User: The target is an autoinducer binding domain-containing protein from Novosphingobium.

Target sequence: MYAYLAEEFATELINVRSDTELDGALKQVSRRLGFDHFALSLEMRSTSCEAPGLLLHDYPDEWAKVYIAFDLAGQDPVRRACDKTIIGFAWDWIDELVPLTRGDRQMLNVGRECGIGNGYTVPRHLPGIGRGTCTFAVRPERELPRRRFAVAEMIGTLALSCALGLSSEKFDEKVSTAE

Starting minibinder: ERKDFDFTPEEADQILKLLARLGFIEITKDGVSVDLKDLNEEFLGDDVKVNDNFLDNIYKIAAKLGIDFFIER

This is the structural model for those sequences.
């Protein structure tokens, strides 16, 4: 059952041609895996100027606005935990990866109050190029679908690869129109 | 990528209130204040600091709302 679900979504993901299509695919996969929300973040580096990254999500608007506007990724304990592992992790055992400060606990608590209760985050390290995360989250009153973590890991990793391809095309297109 | 701020006053107010709930700022009758030493040394820990864009963005939001912004160092 789980292997067929992963194969189905992997096939759909390899045909994605735009940010909008990737967003739609991730909305579908998050729901079918038993999650309520997703977020995919890709940060890219360049030698002369920062290339634009990619951020797709269906997080509650209230939370997303502040997170993005104030670049809370720099203070996010989930983001720091991504530096300590090469495989995904659930947020309720994040303290096995990083020590949590008072600010970290407050951030997780406020996120929960805004509708992001718990999650499973898939890290992706791109040495010399950038970094990415793909998160699948549930509302506070719902339990993480732990039996689906292996599928979430595979799909999150593939989705980040797709995002890398789309971001690279967008950067090349932007530079070529300037010339 | 995120452009320069262009929030409505309602959005700016919502953002300030959430930043206060997060513990990054304090909202008082006199305006908005941030204690950089407490944030960078106690609240966020030794390895995490607020960046210059954080303070610039608070300045922009405070200006949009017509309120004062105070920084304690």
């Amino acid at each position: 059952m789980y292997a067929y679900l992963a194969e189905e979504f992997a096939t759909e993901l390899i045909n994605v041609r735009s940010d909008t299509e990737l967003d739609g695919a991730l909305k579908q996969v998050s729901r079918r895996l038993g999650f309520d929300h997703f977020a995919l973040s890709l940060e890219m580096r360049s030698t002369s100027c920062e290339a634009p990254g990619l951020l797709l999500h269906d997080y509650p608007d209230e939370w997303a606005k502040v997170y993005i506007a104030f670049d809370l990724a720099g203070q996010d304990p989930v983001r720091r935990a991504c530096d300590k592992t090469i495989i995904g992790f659930a947020w309720d055992w994040i303290d096995e990866l990083v020590p949590l400060t008072r600010g970290d606990r407050q951030m997780l608590n406020v996120g929960r109050e805004c509708g992001i209760g718990n999650g499973y985050t898939v890290p992706r390290h791109l040495p010399g190029i950038g970094r990415g995360t793909c998160t699948f989250a549930v509302r506070p009153e719902r339990e993480l679908p732990r039996r689906r973590f292996a599928v979430a890991e595979m799909i999150g990793t593939l989705a980040l690869s797709c995002a890398l391809g789309l971001s690279s095309e967008k950067f090349d297109e932007k530079v070529s129109t300037a010339e | 990528e995120r452009k320069d701020f262009d929030f409505t006053p309602e959005e700016a107010d919502q953002i300030l209130k959430l930043l206060a709930r997060l513990g990054f700022i304090e909202i008082t009758k006199d305006g908005v204040s941030v204690d950089l030493k407490d944030l960078n040394e106690e609240f966020l820990g030794d390895d995490v600091k607020v960046n210059d864009n954080f303070l610039d963005n608070i300045y922009k939001i405070a200006a949009k709302l017509g309120i004062d912004f105070f920084i304690e160092r």

Advisor: The structures and binding effects discussed here are all model predictions, untested by any assay.

User: What does K49->D/N51->R/F54->A do to the starting binder?

Advisor: It comes out behind in the prediction, with no reliable placement on the target. In the starting design, binder F54 rests against target F70, K49 hydrogen-bonds to Q75 through the backbone, and N51 only grazes target D71. Alanine lacks the ring that covers F70, a plausible cost, though the substitutions are not tested separately. The starting design remains the incumbent.

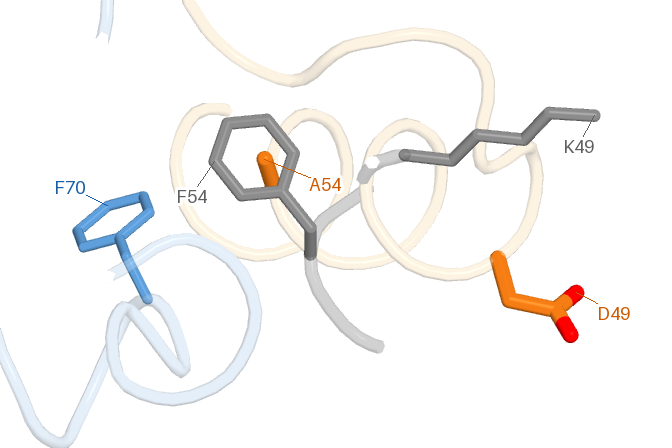
F54->A and K49->D are shown with target F70, with old side chains in gray, new ones in orange and target residues in blue. Only one of the repeated predictions is pictured each time, with dashes for its possible hydrogen bonds; the description keeps to bonds found in a majority of the models.

User: How about E1->M/R2->T/L22->K?

Advisor: Predicted affinity decreases sharply, and the model cannot settle on a complex. Binder E1 and R2 have no lasting hold on the target, whereas L22, on the first helix, sits against target W63, M107 and V110. The likeliest problem is placing a charged lysine in that hydrophobic patch, where it would have to shed water with little in return.

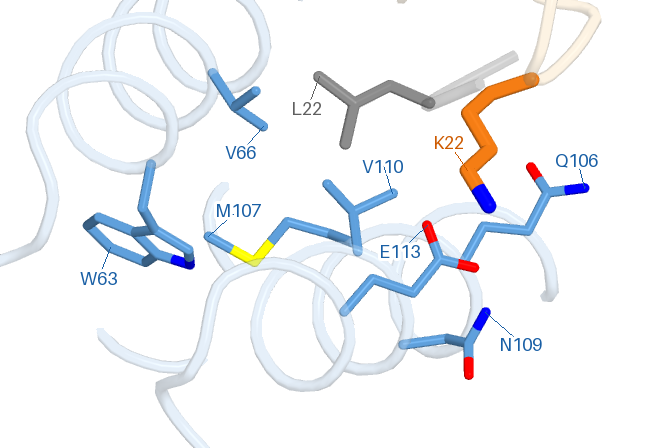
L22->K is shown with target W63, V66, M107 and V110.

User: And E1->I/L44->S/V48->Y/F54->Y?

Advisor: This variant is computed to be unfavorable, and its binding mode is uncertain. In the incumbent, loop residues L44 and V48 lie against target Q75, with V48 also reaching R80. Serine removes nonpolar surface, tyrosine at 48 adds bulk, and tyrosine at 54 brings a hydroxyl near target F70. Any of these could contribute.

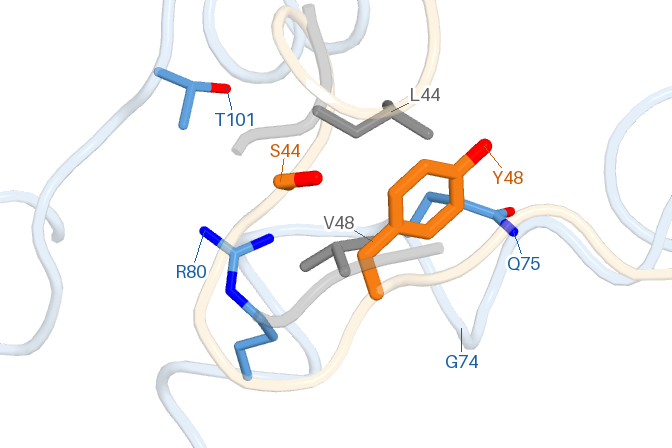
V48->Y and L44->S appear with target Q75, R80 and T101.

User: What happens with R2->W/L19->F/N57->F?

Advisor: It is predicted to be harmless, about level with the incumbent, and is not carried forward. The binder shifts position, and W2 finds target E43 and L55. Binder F19 keeps F70 but trades V66 for A69 and A73. F57 gives up a hydrogen bond to the A69 backbone and its contact with F70, lying instead against A69, L72 and A73. Meanwhile binder I15 leaves V66 and F70, so new contacts may simply offset lost ones.

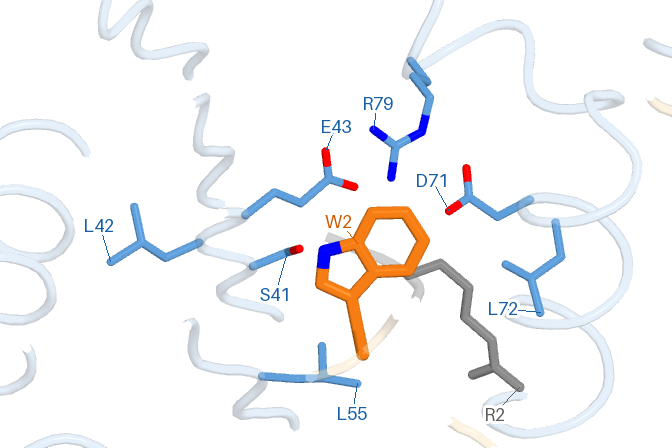
R2->W is shown with target E43 and L55, with the old binder laid onto the new pose.

User: What about R21->K/F43->N/L44->G/K49->E?

Advisor: Predicted affinity is essentially unchanged, so the incumbent stays. The binder again shifts. K21 retains the salt bridge to target E113 and the backbone hydrogen bond to Q106, but loses the bridge to E62. Binder positions 43, 44 and 49 let go of the target, giving up contacts with Q75 and the stretch from T101 to Q106. Those contacts appear dispensable in this arrangement.

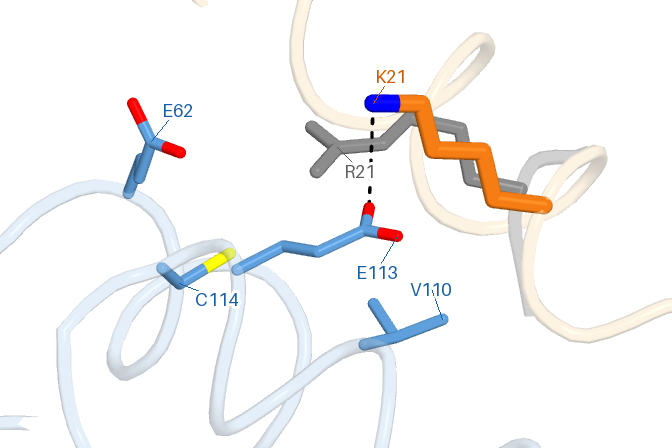
R21->K is drawn with target E62, V110 and E113.

User: How does R21->K/L22->M/E42->L fare?

Advisor: It comes out ahead in the prediction and becomes the incumbent. Binder M22 keeps target W63, M107 and V110 and adds V66 and L72, perhaps because a flexible, unbranched side chain follows the patch more closely. Where E42 made no lasting contact, L42 lies against target R102 and G103 and forms backbone hydrogen bonds with T101 and G103, largely taking over from binder F43. K21 keeps only the E113 salt bridge. The gains at 22 and 42 are both plausible causes, but neither is isolated.

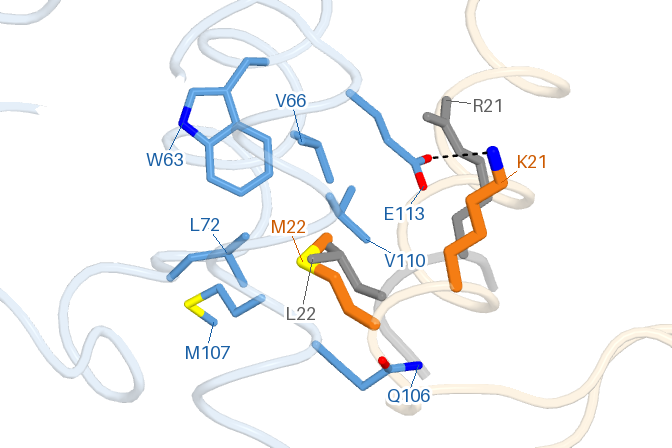
L22->M and R21->K are shown with target W63, V66, L72, M107, V110 and E113.

User: From there, what does Q14->E/L18->V/M22->A/L42->F do?

Advisor: The variant is predicted to be very harmful and yields no trustworthy complex. Alanine cannot fill the space M22 occupies, and valine shortens binder L18, which touches target V66 and C114. Glutamate at 14 would also put a negative charge beside target E62, to which Q14 hydrogen-bonds. Lost hydrophobic contact and repulsion could both matter, as could the larger ring at 42.

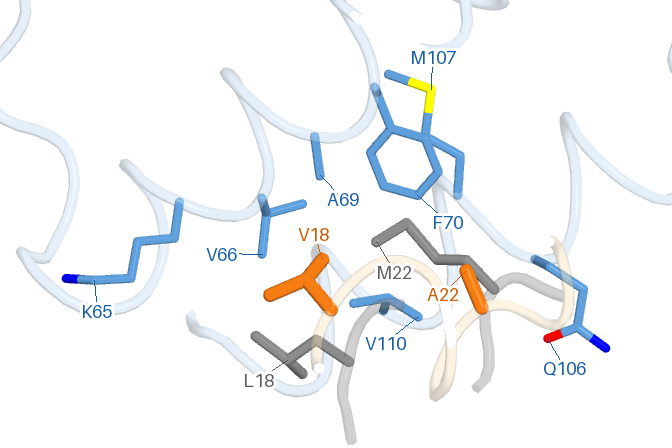
M22->A and L18->V appear with target V66, F70, M107 and V110.

User: And E11->Q/L18->K/L44->E?

Advisor: It falls far behind in the prediction, without a dependable docking position. Glutamine cannot keep the salt bridge from binder E11 to target K65. Lysine at 18 brings charge to a spot against target V66 and C114, and glutamate replaces a leucine that leans on T101. As at 22, lysine on the helix's hydrophobic face is a reasonable suspect.

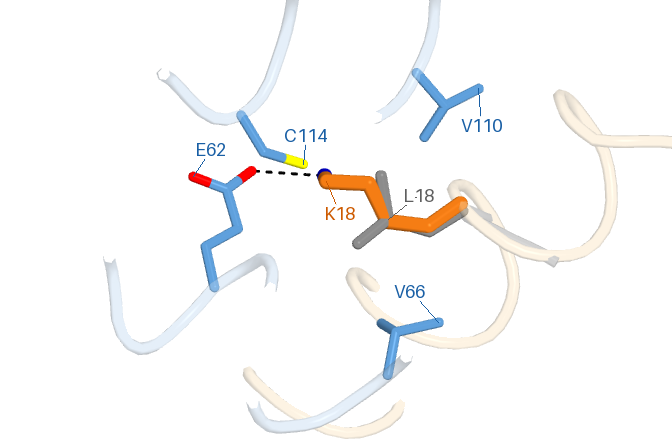
L18->K is shown with target E62, V66, V110 and C114.

User: What is the result of L19->M/V48->S/K49->R?

Advisor: Predicted affinity decreases. Binder M19 touches target V66 and F70 just as leucine does, while S48 loses a marginal contact with Q75. R49 gains a backbone hydrogen bond to Q75 but approaches the positively charged target R80. Elsewhere, binder M22 loses V66, F24 loses M107, and R2 loses a hydrogen bond to the I68 backbone. Repulsion and a looser fit may outweigh the new bond.

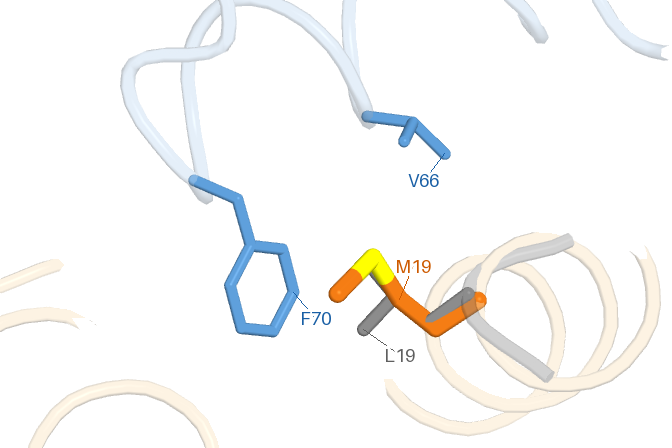
L19->M is drawn with target V66 and F70.

User: How about E11->M/I15->F/I61->L?

Advisor: This is computed to be strongly unfavorable, and the binder's placement becomes unreliable. Methionine removes the charge that pairs with target K65. Binder I15 fits against target V66 and F70, where a phenyl ring may be too bulky, and I61 also borders F70. The variant cannot separate lost charge from altered shape.

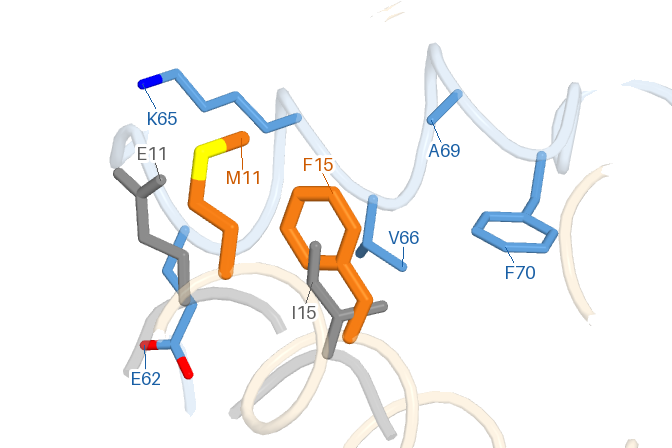
I15->F and E11->M are shown with target K65, V66, A69 and F70.

User: What does K21->P/M22->I/L42->A give?

Advisor: A large decrease in predicted affinity, with no clear bound arrangement. Proline removes the salt bridge to target E113 and, lacking a backbone NH, probably distorts the binder's first helix. Branched isoleucine may fit around target W63 and M107 less well than methionine, and alanine offers R102 and G103 less surface than leucine.

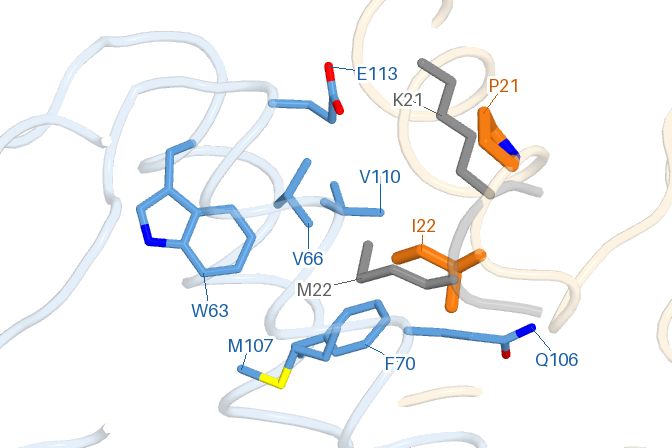
M22->I and K21->P appear with target W63, M107, V110 and E113.

User: And Q14->T/L44->G/N51->S/N53->Q?

Advisor: These substitutions are predicted to be helpful together, and the variant becomes the incumbent. The contacts do not explain why. Binder T14 still touches target E62 but loses the hydrogen bond, G44 only brushes T101, and positions 51 and 53 stay clear of the target. Hydrogen bonds from binder R2 to I68 and from L42 to T101 also disappear. An effect on the binder's own conformation is possible.

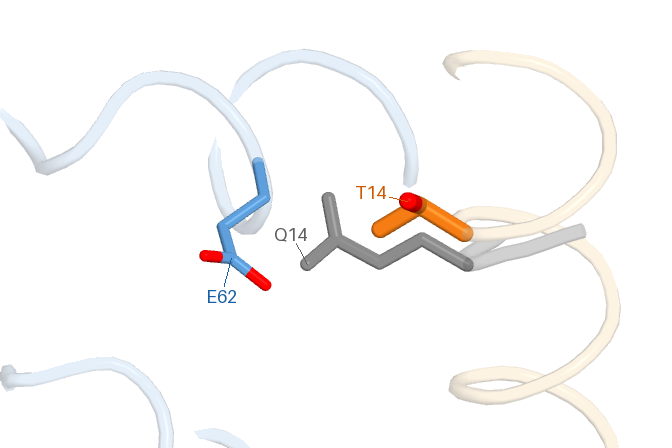
Q14->T is shown with target E62.

User: What does I58->L do on its own?

Advisor: Predicted affinity increases, making this the new incumbent, and here a lone substitution earns the credit. Both side chains touch target F70 from the binder's third helix. With leucine, binder F5 gains target I68 and Q53 hydrogen-bonds to the backbone of I68 and A69, although L18 loses E62 and V66. Leucine branches farther from the backbone and suits helices better, which may let the binder seat more favorably around F70.

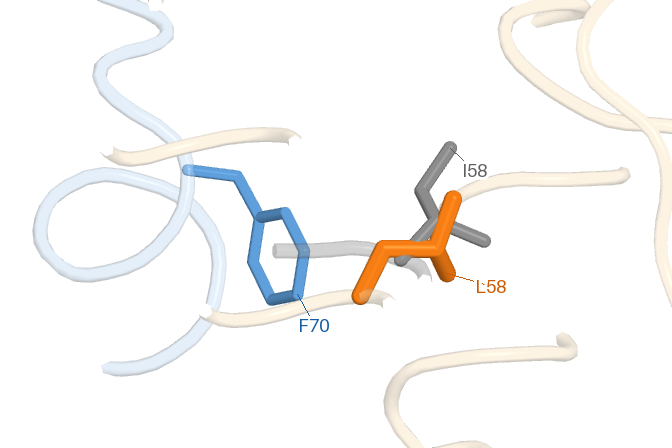
I58->L is drawn with target F70.

User: How does K21->R/L42->S/F54->M compare?

Advisor: It comes out well behind in the prediction. Binder R21 keeps the salt bridge to target E113, and M54 still meets F70, though without an aromatic ring. S42 makes a backbone hydrogen bond to T101 but loses leucine's hold on R102 and G103. The recently gained F5 and Q53 contacts vanish too. Since the charge pair survives, positions 42 and 54 are the likelier causes.

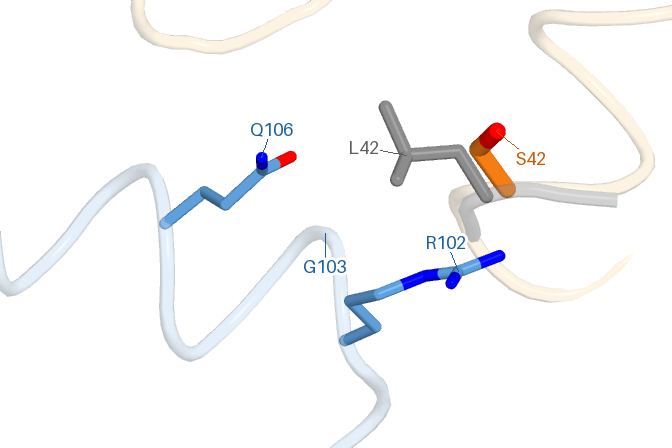
L42->S is shown with target R102, G103 and Q106.

User: What about I15->V/G23->S/F43->Q?

Advisor: The model computes it to be highly unfavorable. Binder V15 still reaches target V66 and F70, and S23 gains a hydrogen bond to Q106. Q43 only skims the surface, whereas F43 lies against Q75 and G103, and binder F24 loses M107. Yet an earlier variant lost the F43 ring without a net penalty, so the smaller side chain at 15 or the loss of glycine's backbone freedom at 23 may matter. The contacts leave the size of the drop unexplained.

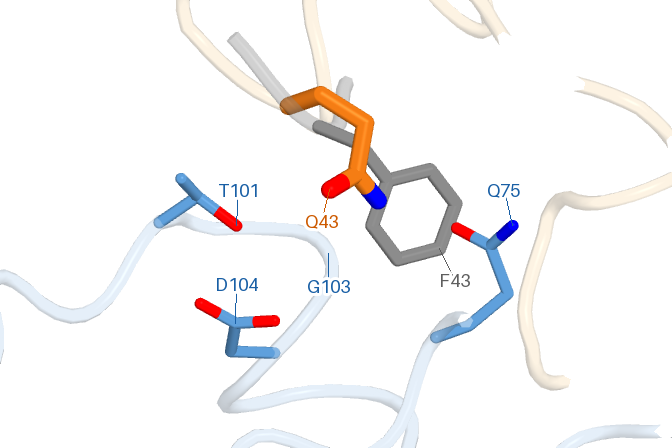
F43->Q appears with target Q75, T101, G103 and D104.

User: And F7->H/E11->Y/L19->I/N57->D?

Advisor: Predicted affinity decreases steeply, and no convincing complex emerges. Tyrosine removes the salt bridge to target K65, and histidine makes the ring against A69 more polar. Aspartate cannot donate a side-chain hydrogen bond to the A69 backbone as binder N57 can, while isoleucine changes the shape facing V66 and F70. The blame cannot be apportioned.

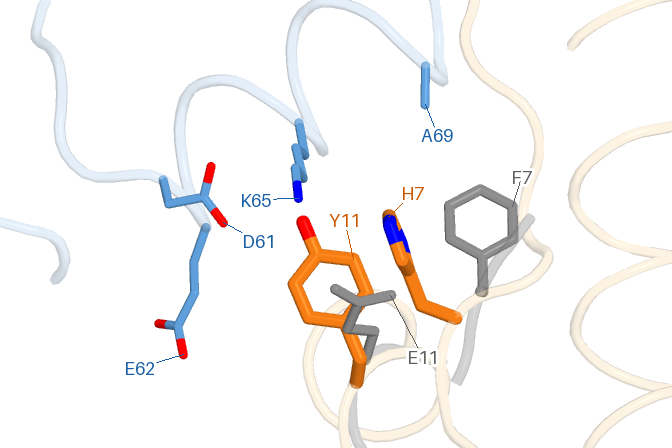
E11->Y and F7->H are shown with target D61, E62, K65 and A69.

User: What happens with F7->I/E11->K/I61->A?

Advisor: It is predicted to be harmful, so the incumbent stands. Binder K11 puts a positive charge near target K65, replacing attraction with repulsion. I7 no longer reaches A69, A61 no longer reaches F70, and binder F5 moves from I68 to F70. Every variant that replaces E11 falls behind, which suggests its charge matters, although each carries other substitutions.

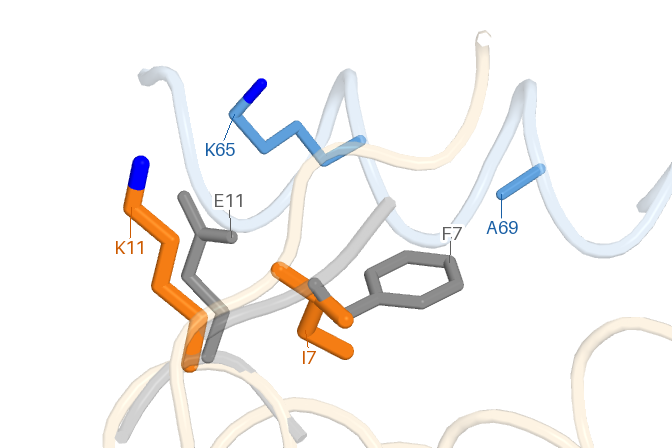
E11->K and F7->I are drawn with target K65 and A69.

User: Which design is best overall?

Advisor: The incumbent, carrying Q14->T/R21->K/L22->M/E42->L/L44->G/N51->S/N53->Q/I58->L. It comes out far ahead of the start in the prediction, and its interface is modelled with confidence.

Its sequence: ERKDFDFTPEEADTILKLLAKMGFIEITKDGVSVDLKDLNELFGGDDVKVSDQFLDNLYKIAAKLGIDFFIER

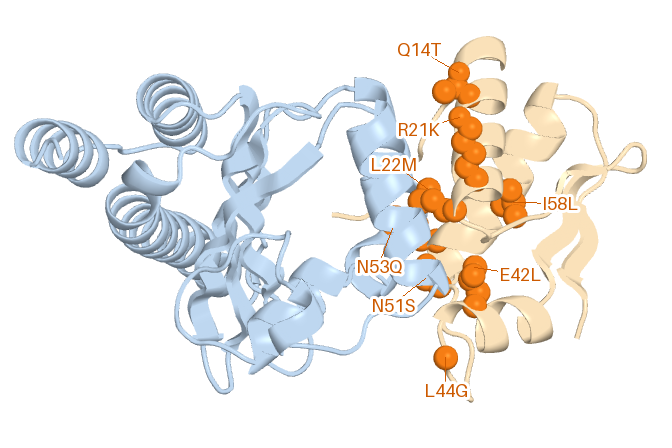
The whole final complex shows the target in pale blue and the binder in pale orange, with side chains that differ from the start as orange spheres.

User: What does this target want from a binder?

Advisor: The predictions favor well-fitted hydrophobic side chains over two neighboring patches. Target F70 is surrounded by binder I15, L19, F54, L58 and I61, with I15 and L19 also covering V66. Leucine over isoleucine at 58 is the only preference tested alone. The patch of target W63, L72, M107, V110 and C114 is served by binder L18, M22 and F24, and appears to suit long nonpolar side chains at 18 and 22.

Around these, the predictions favor glutamate at binder 11 for target K65, a positive residue at 21 for E113, and leucine at 42 against R102 and G103. Binder F5 and F7 cover the edge at target I68 and A69, where the amides of Q53 and N57 hydrogen-bond to the backbone, though N57 can give way to phenylalanine in a shifted complex.

The predictions disfavor variants with lysine at 18 or 22, proline at 21, like charges facing target K65, E62 or R80, or smaller side chains at 15, 18, 22, 42, 54 or 61. These warnings all come from combined substitutions, so each is an inference.